# Side-chain swaps in a minibinder against a Paenibacillus BC1872 family protein

A phenylalanine sits on a loop at one edge of the modelled binding site on this BC1872 family protein from Paenibacillus. Beside it, β-strands present a mixture of hydrophobic side chains and glutamates. All structures and binding effects described here were computed, and none were measured.

Target sequence: MTPEQLLALEPGRELNRLVALKVMGYEQSRFQVGYVRKGAYATYPKHYSSDISAAWEVVERFPIVNLSRIEIFEGNYHHAVEIYADSETNEPSMVEAHTAPEAICKAALLAVMDKEE

Starting binder: MRASMERRGDYYYFILEADDFSITIRARALGDDLEADDEAIRRGPRRVRFYARILLRHAREKYRELLQ

Here is the predicted structure of the unmutated complex.
């Protein structure tokens, strides 16, 4: 998956599944389609990309996160999120989206992808 | 952080203001498109380029709304 493909994902099941697998430490379930697991515990991914409480769990996986709410031309709002993958990271992953949960999820996924480089 | 716009003659000025920096993009209307000075998008520090791209994308969307 490329950064462009990631940024093109809508909030929803696939984005939530990727966050669970790549950021939250879950594994793919072999037996229950759409489920993720930790050890013997299998569950449906939380709504990370649409529920701010769930998205905040994602934020808590990283040492430094900057979130900006941007007023765009007379009262329209977007969100920019900057995530440092770890304490050694100099350049954050940066994403802008209409909602904070979407921006958080995408920035977190980019951060873990950049760390692999 | 706040994005605003101002028209002066044939030019639009799009401004993004934060506590510790600001970005201004000057653009000229060419029919249904904007011809923008994209220096900040191409040359600036990575963070500035990120916010400059945001500003320009929303500027183009706003301009298209004004045409309708």
């Amino acid at each position: 998956m490329t950064p462009e493909q990631l940024l093109a994902l809508e909030p929803g099941r696939e984005l939530n599944r990727l966050v669970a697998l790549k950021v939250m430490g879950y594994e793919q379930s072999r037996f229950q389609v759409g489920y993720v697991r930790k050890g013997a515990y299998a569950t449906y991914p939380k709504h990370y990309s649409s529920d701010i409480s769930a998205a905040w769990e994602v934020v808590e996986r990283f040492p430094i996160v900057n979130l900006s709410r941007i007023e765009i031309f007379e009262g329209n709002y977007h969100h920019a999120v900057e995530i440092y993958a770890d304490s050694e990271t100099n350049e954050p992953s940066m994403v802008e989206a209409h909602t904070a949960p979407e921006a958080i999820c995408k920035a977190a996924l980019l951060a873990v992808m950049d760390k692999e480089e | 952080m706040r994005a605003s716009m101002e028209r002066r003659g044939d030019y639009y000025y799009f401004i993004l203001e934060a506590d510790d920096f600001s970005i201004t993009i000057r653009a000229r209307a060419l029919g249904d498109d904007l011809e923008a000075d994209d220096e900040a998008i191409r040359r600036g520090p990575r963070r500035v380029r990120f916010y400059a791209r945001i500003l320009l994308r929303h500027a183009r969307e706003k301009y298209r709304e004004l045409l309708q």

The 68-residue binder paired its first strand with the target backbone and laid its helix across the sheet. Each round applied swaps to the working design, the best so far, and was compared with it. Below, residues numbered 68 and above belong to the target, and lower numbers to the binder.

## The edges of the interface

Round 1 made K62→F, at a helix lysine that lay against target F73. After the swap, predicted affinity was lower. The new ring still met F73, so the contacts did not explain the decline.

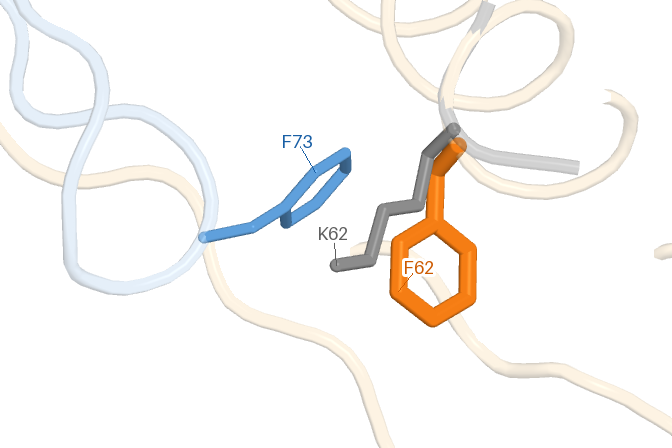
K62→F beside target F73, with the old side chain gray, the new one orange and target residues blue. Each close-up shows one of several predicted models, with close polar atoms joined by dashes; a bond that most other predictions lack is treated as absent in the text.

Round 2 made M1→W in the first strand, where methionine touched target I70 and formed a backbone hydrogen bond with E71. Binding was expected to decrease. Tryptophan kept both and reached S68, but binder F50 lost target A80, suggesting that the bulky ring shifted the fit.

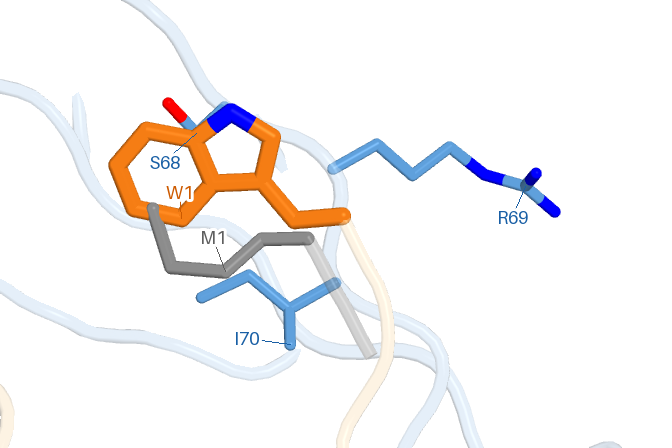
M1→W with target S68, R69 and I70.

## The helix and the paired strand

Round 3 made F50→H/L55→F in the helix. F50 covered target A80, M94, V95 and E96, while L55 grazed F73. The pair appeared to hurt predicted binding severely. No reliable complex emerged; histidine may have been too polar for that patch, or F55 too large.

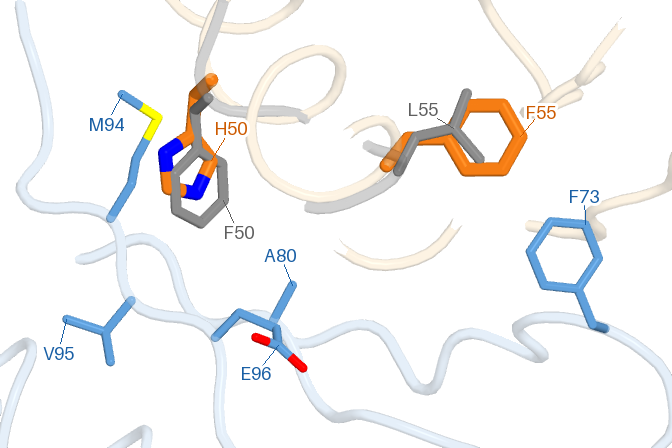
F50→H/L55→F with target F73, A80, M94, V95 and E96.

Round 4 made A3→E/Y51→E. Strand residue A3 touched target I72 and F73 and paired with the backbone; helix residue Y51 touched I70 and A80 and hydrogen-bonded to E82. The modelled interaction was badly undermined. The binder's placement became uncertain, plausibly because new negative charges faced hydrophobic residues flanked by glutamates.

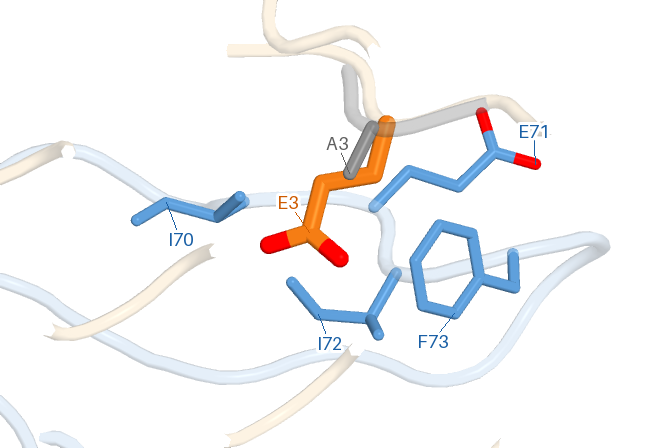
A3→E, overlaid on the earlier design's pose, with target I70, E71, I72 and F73.

Round 5 made I54→R/R57→P, where I54 rested against target E96 and R57 formed a salt bridge with it. Predicted affinity was far lower. No dependable arrangement was found. Proline cannot form that bridge and tends to break helices, although R54 may also have contributed.

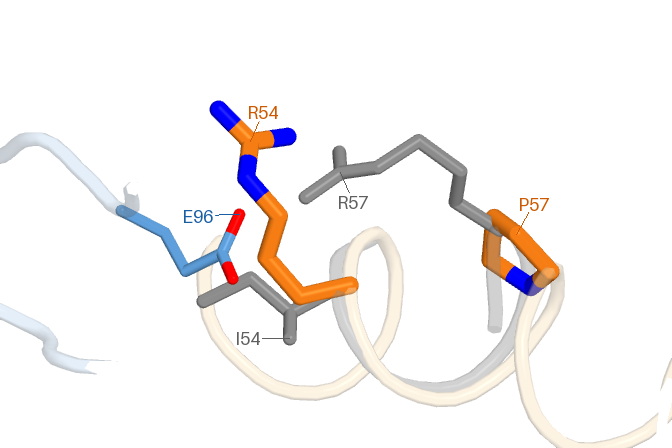
I54→R/R57→P with target E96.

Round 6 made R2→K/L16→F, at strand residues that only brushed target E71 and I70, respectively. Binding was expected to stay about level, and neither swap was kept. Both new side chains made fuller contact and M1 reached target S68, but F50 lost A80, perhaps offsetting the gains.

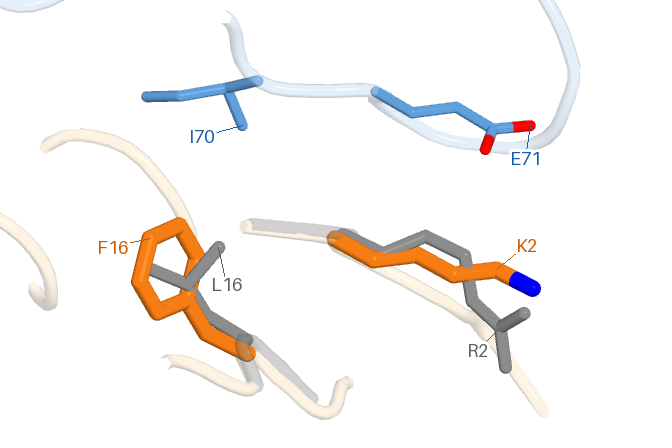
R2→K/L16→F with target I70 and E71.

Round 7 made Y51→F/I54→V, at the helix residues facing target I70, A80 and E82, and E96, respectively. The pair appeared to help predicted binding and entered the working design. F51 kept I70 and A80 without the hydrogen bond to E82, and V54 still met E96. That bond may not have repaid the cost of burying a hydroxyl, or valine may have fitted more easily.

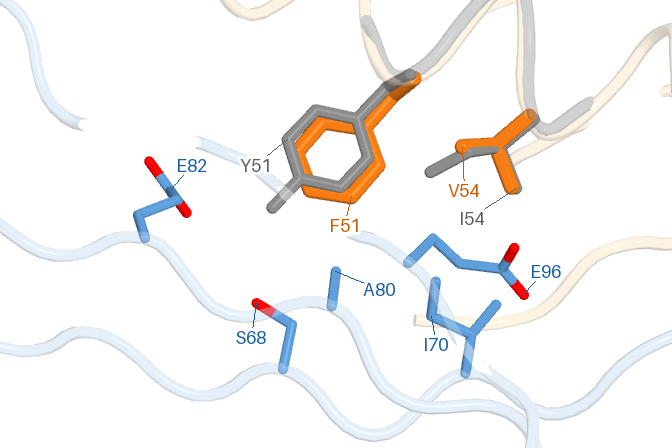
Y51→F/I54→V with target S68, I70, A80, E82 and E96.

## The glutamates and their neighbors

Round 8 made R46→M/V54→A. Helix residue R46 touched target M94, formed a salt bridge with E91 and hydrogen-bonded to the P92 backbone; V54 touched E96. The modelled interaction was greatly weakened. M46 lay against E91 and P92 without either polar bond, and A54 scarcely reached E96. These losses probably outweighed new contacts from R47 to target M94 and H58 to E96.

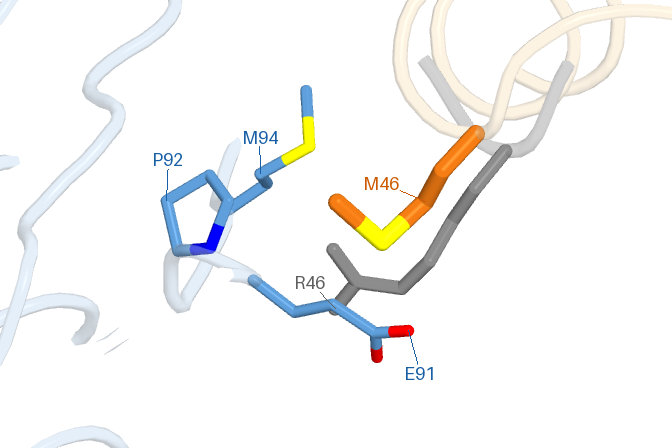
R46→M with target E91, P92 and M94.

Round 9 made M1→Q/R47→L. M1 touched target I70 and paired with the backbone of R69 and E71, while helix residue R47 formed a salt bridge with E82. Predicted affinity was much lower. The complex could not be modelled reliably. Leucine could not balance the charge of E82, and glutamine may have suited I70 poorly.

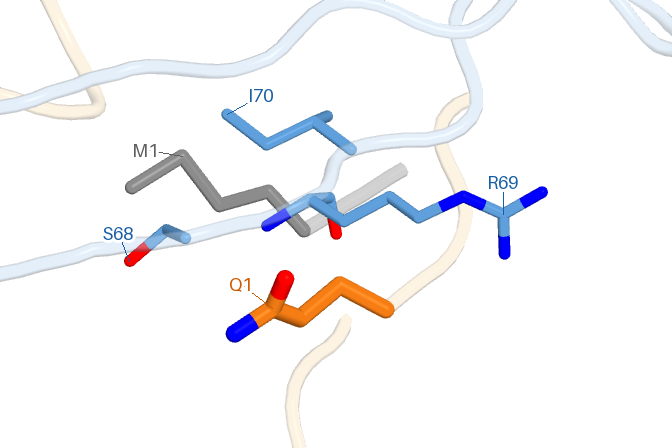
M1→Q with target S68, R69 and I70.

Round 10 made F51→Y/H58→M. F51 touched target I70 and A80; helix residue H58 touched I72 and H78 and hydrogen-bonded to E96. Binding was expected to decrease sharply. Y51 regained its bond to E82, while M58 spread onto I70 and E71 but lost the bond to E96. Binder R57 and E61 reached target H78, yet M1 lost its backbone pairing, suggesting that the strand had been displaced.

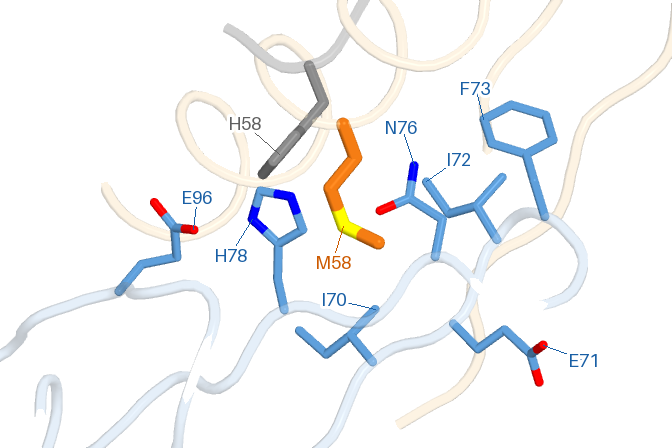
H58→M with target I70, E71, I72, F73, H78 and E96.

## The helix end and the phenylalanine loop

Round 11 made S4→R/A59→I, at strand and helix positions that each skimmed target F73. The pair appeared to hurt predicted binding. R4 stayed peripheral, and I59 met F73 while binder M5 lost it, so the larger side chain may simply have crowded out an existing partner.

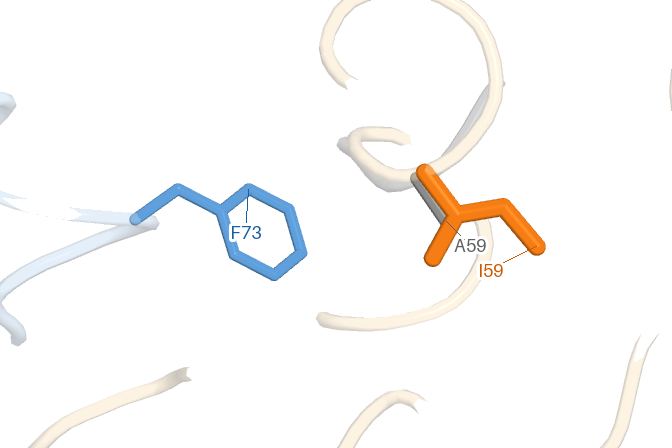
A59→I with target F73.

Round 12 made R46→A/H58→Q, replacing the residues bonded to target E91 and P92, and to E96, respectively. The modelled interaction was weakened. A46 only grazed M94, and Q58 kept I72 and H78 without bonding to E96. The missing polar bonds were the likely cause.

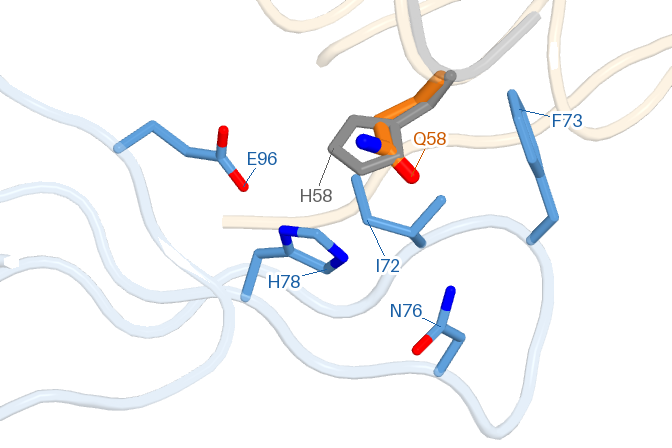
H58→Q with target I72, F73, N76, H78 and E96.

Round 13 made S4→L/H58→S, where S4 brushed target F73 and H58 engaged I72, H78 and E96. Predicted affinity was lower. L4 remained marginal; S58 touched I72 and F73 but was apparently too short for H78 and E96. Binder L55 gained F73, while M1 lost its backbone bond to R69.

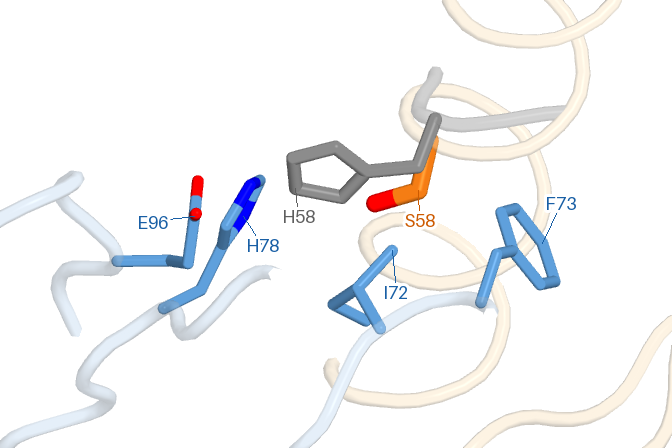
H58→S with target I72, F73, H78 and E96.

## The binder's sheet

Round 14 made A3→L/I41→V. A3 lay against target I72 and F73, while loop residue I41 had no consistent target contact. Binding was expected to increase, and both swaps were carried forward. L3 retained the backbone pairing and extended to I70, which binder F51 released, while H58 gained F73. Leucine plausibly filled this hydrophobic space better, although V41, still out of contact, was not tested separately.

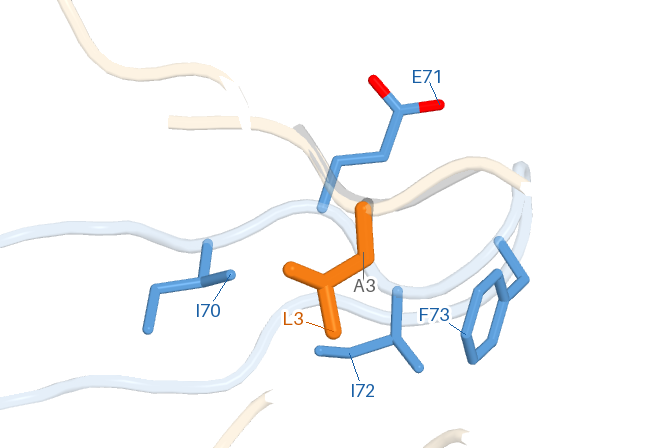
A3→L with target I70, E71, I72 and F73.

Round 15 made F21→M in the third strand, at a position without stable target contact. It appeared to help predicted binding and joined the working design. M21 also stayed clear of the target, and H58 lost F73, so the contacts did not account for the gain.

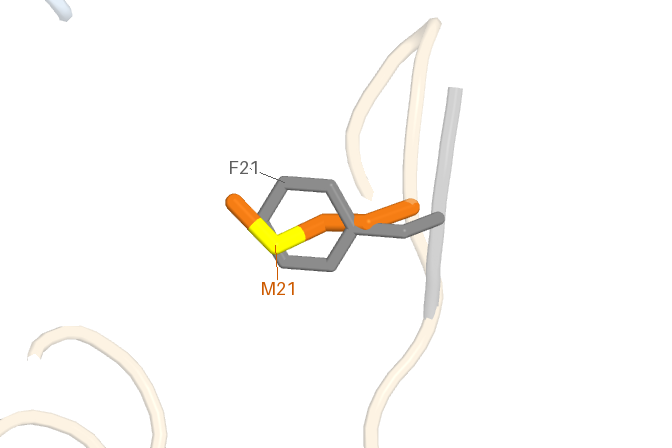
F21→M, with no target residue near enough to be drawn.

Round 16 made L3→F/F14→Y. L3 touched target I70, I72 and F73, and second-strand F14 touched F73. The modelled interaction was undermined. The same contacts persisted, leaving the cause unclear; a rigid ring at position 3 or a hydroxyl at 14 may have fitted less well.

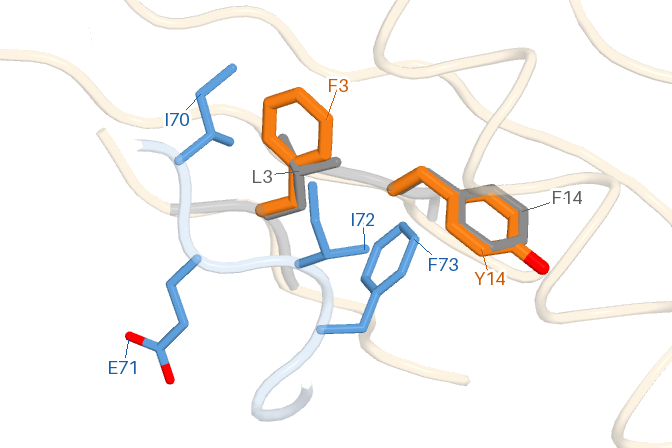
L3→F/F14→Y with target I70, E71, I72 and F73.

Round 17 made S4→I, at the serine on the fringe of target F73. Predicted affinity was about the same, and serine was retained. I4 hardly reached F73, though H58 regained it. Alternating side chains on a strand face opposite ways, so position 4 probably pointed away from the contact surface.

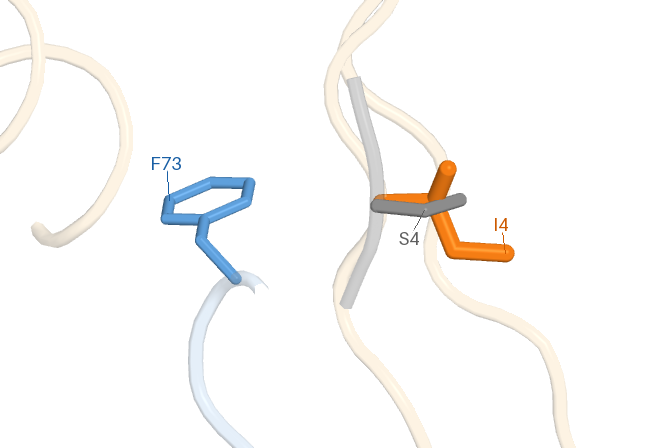
S4→I with target F73.

Round 18 made M5→R/R47→G, where strand residue M5 lay against target F73 and R47 bridged to E82. Binding was expected to fall steeply. No trustworthy placement emerged. Glycine removed the salt bridge and may have loosened the helix, while arginine put a charge beside F73.

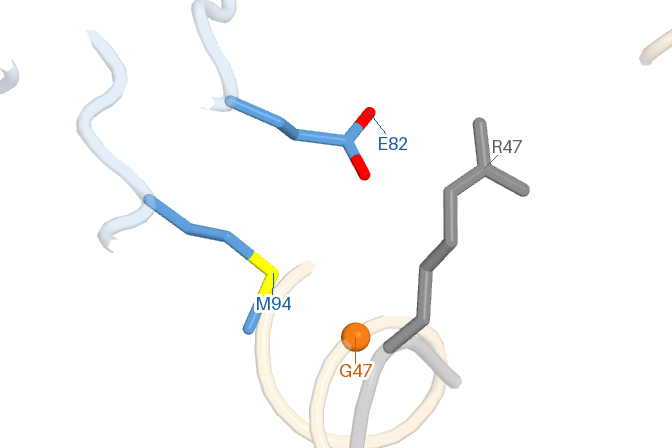
R47→G, overlaid on the earlier design's pose, with target E82 and M94.

## What the target wants from a binder

The best design came from round 15 and carried A3→L/F21→M/I41→V/Y51→F/I54→V. It was predicted to bind far better than the starting design, with a confidently modelled interface.

Final binder: MRLSMERRGDYYYFILEADDMSITIRARALGDDLEADDEAVRRGPRRVRFFARVLLRHAREKYRELLQ

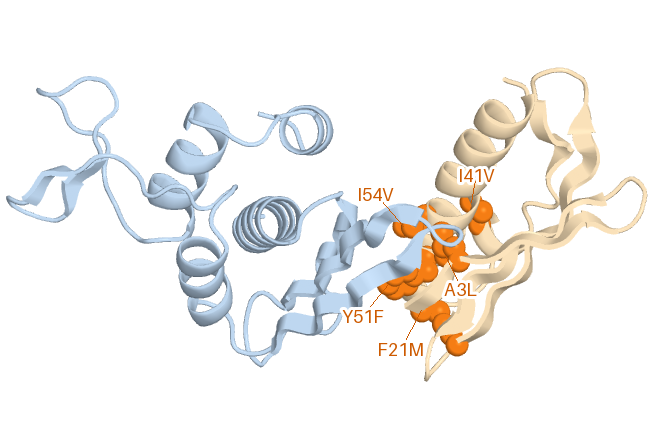
The final complex, with the target pale blue, the binder pale orange and side chains that differ from the start as orange spheres.

The predictions favored a first strand paired with the backbone of target R69, E71 and F73, with M1 and L3 covering I70 and L3, M5, F14 and K62 surrounding F73. Along the helix, they favored hydrophobic side chains: F50 over target M94 and V95, F51 over A80 and V54 beside E96. The target's glutamates were met by arginines, R46 at E91, R47 at E82, R57 at E96 and, in the final model, R2 at E71 and E74. H58 combined contact with I72 and H78 with a hydrogen bond to E96.

Every variant that replaced R46, R47, R57 or H58 was predicted to bind less well, although each carried a second swap. The predictions also disfavored tryptophan at position 1, phenylalanine at 62, and variants with acids on the hydrophobic face or with proline or glycine in the helix. Extra contacts alone did not ensure a predicted gain, particularly when existing ones were displaced.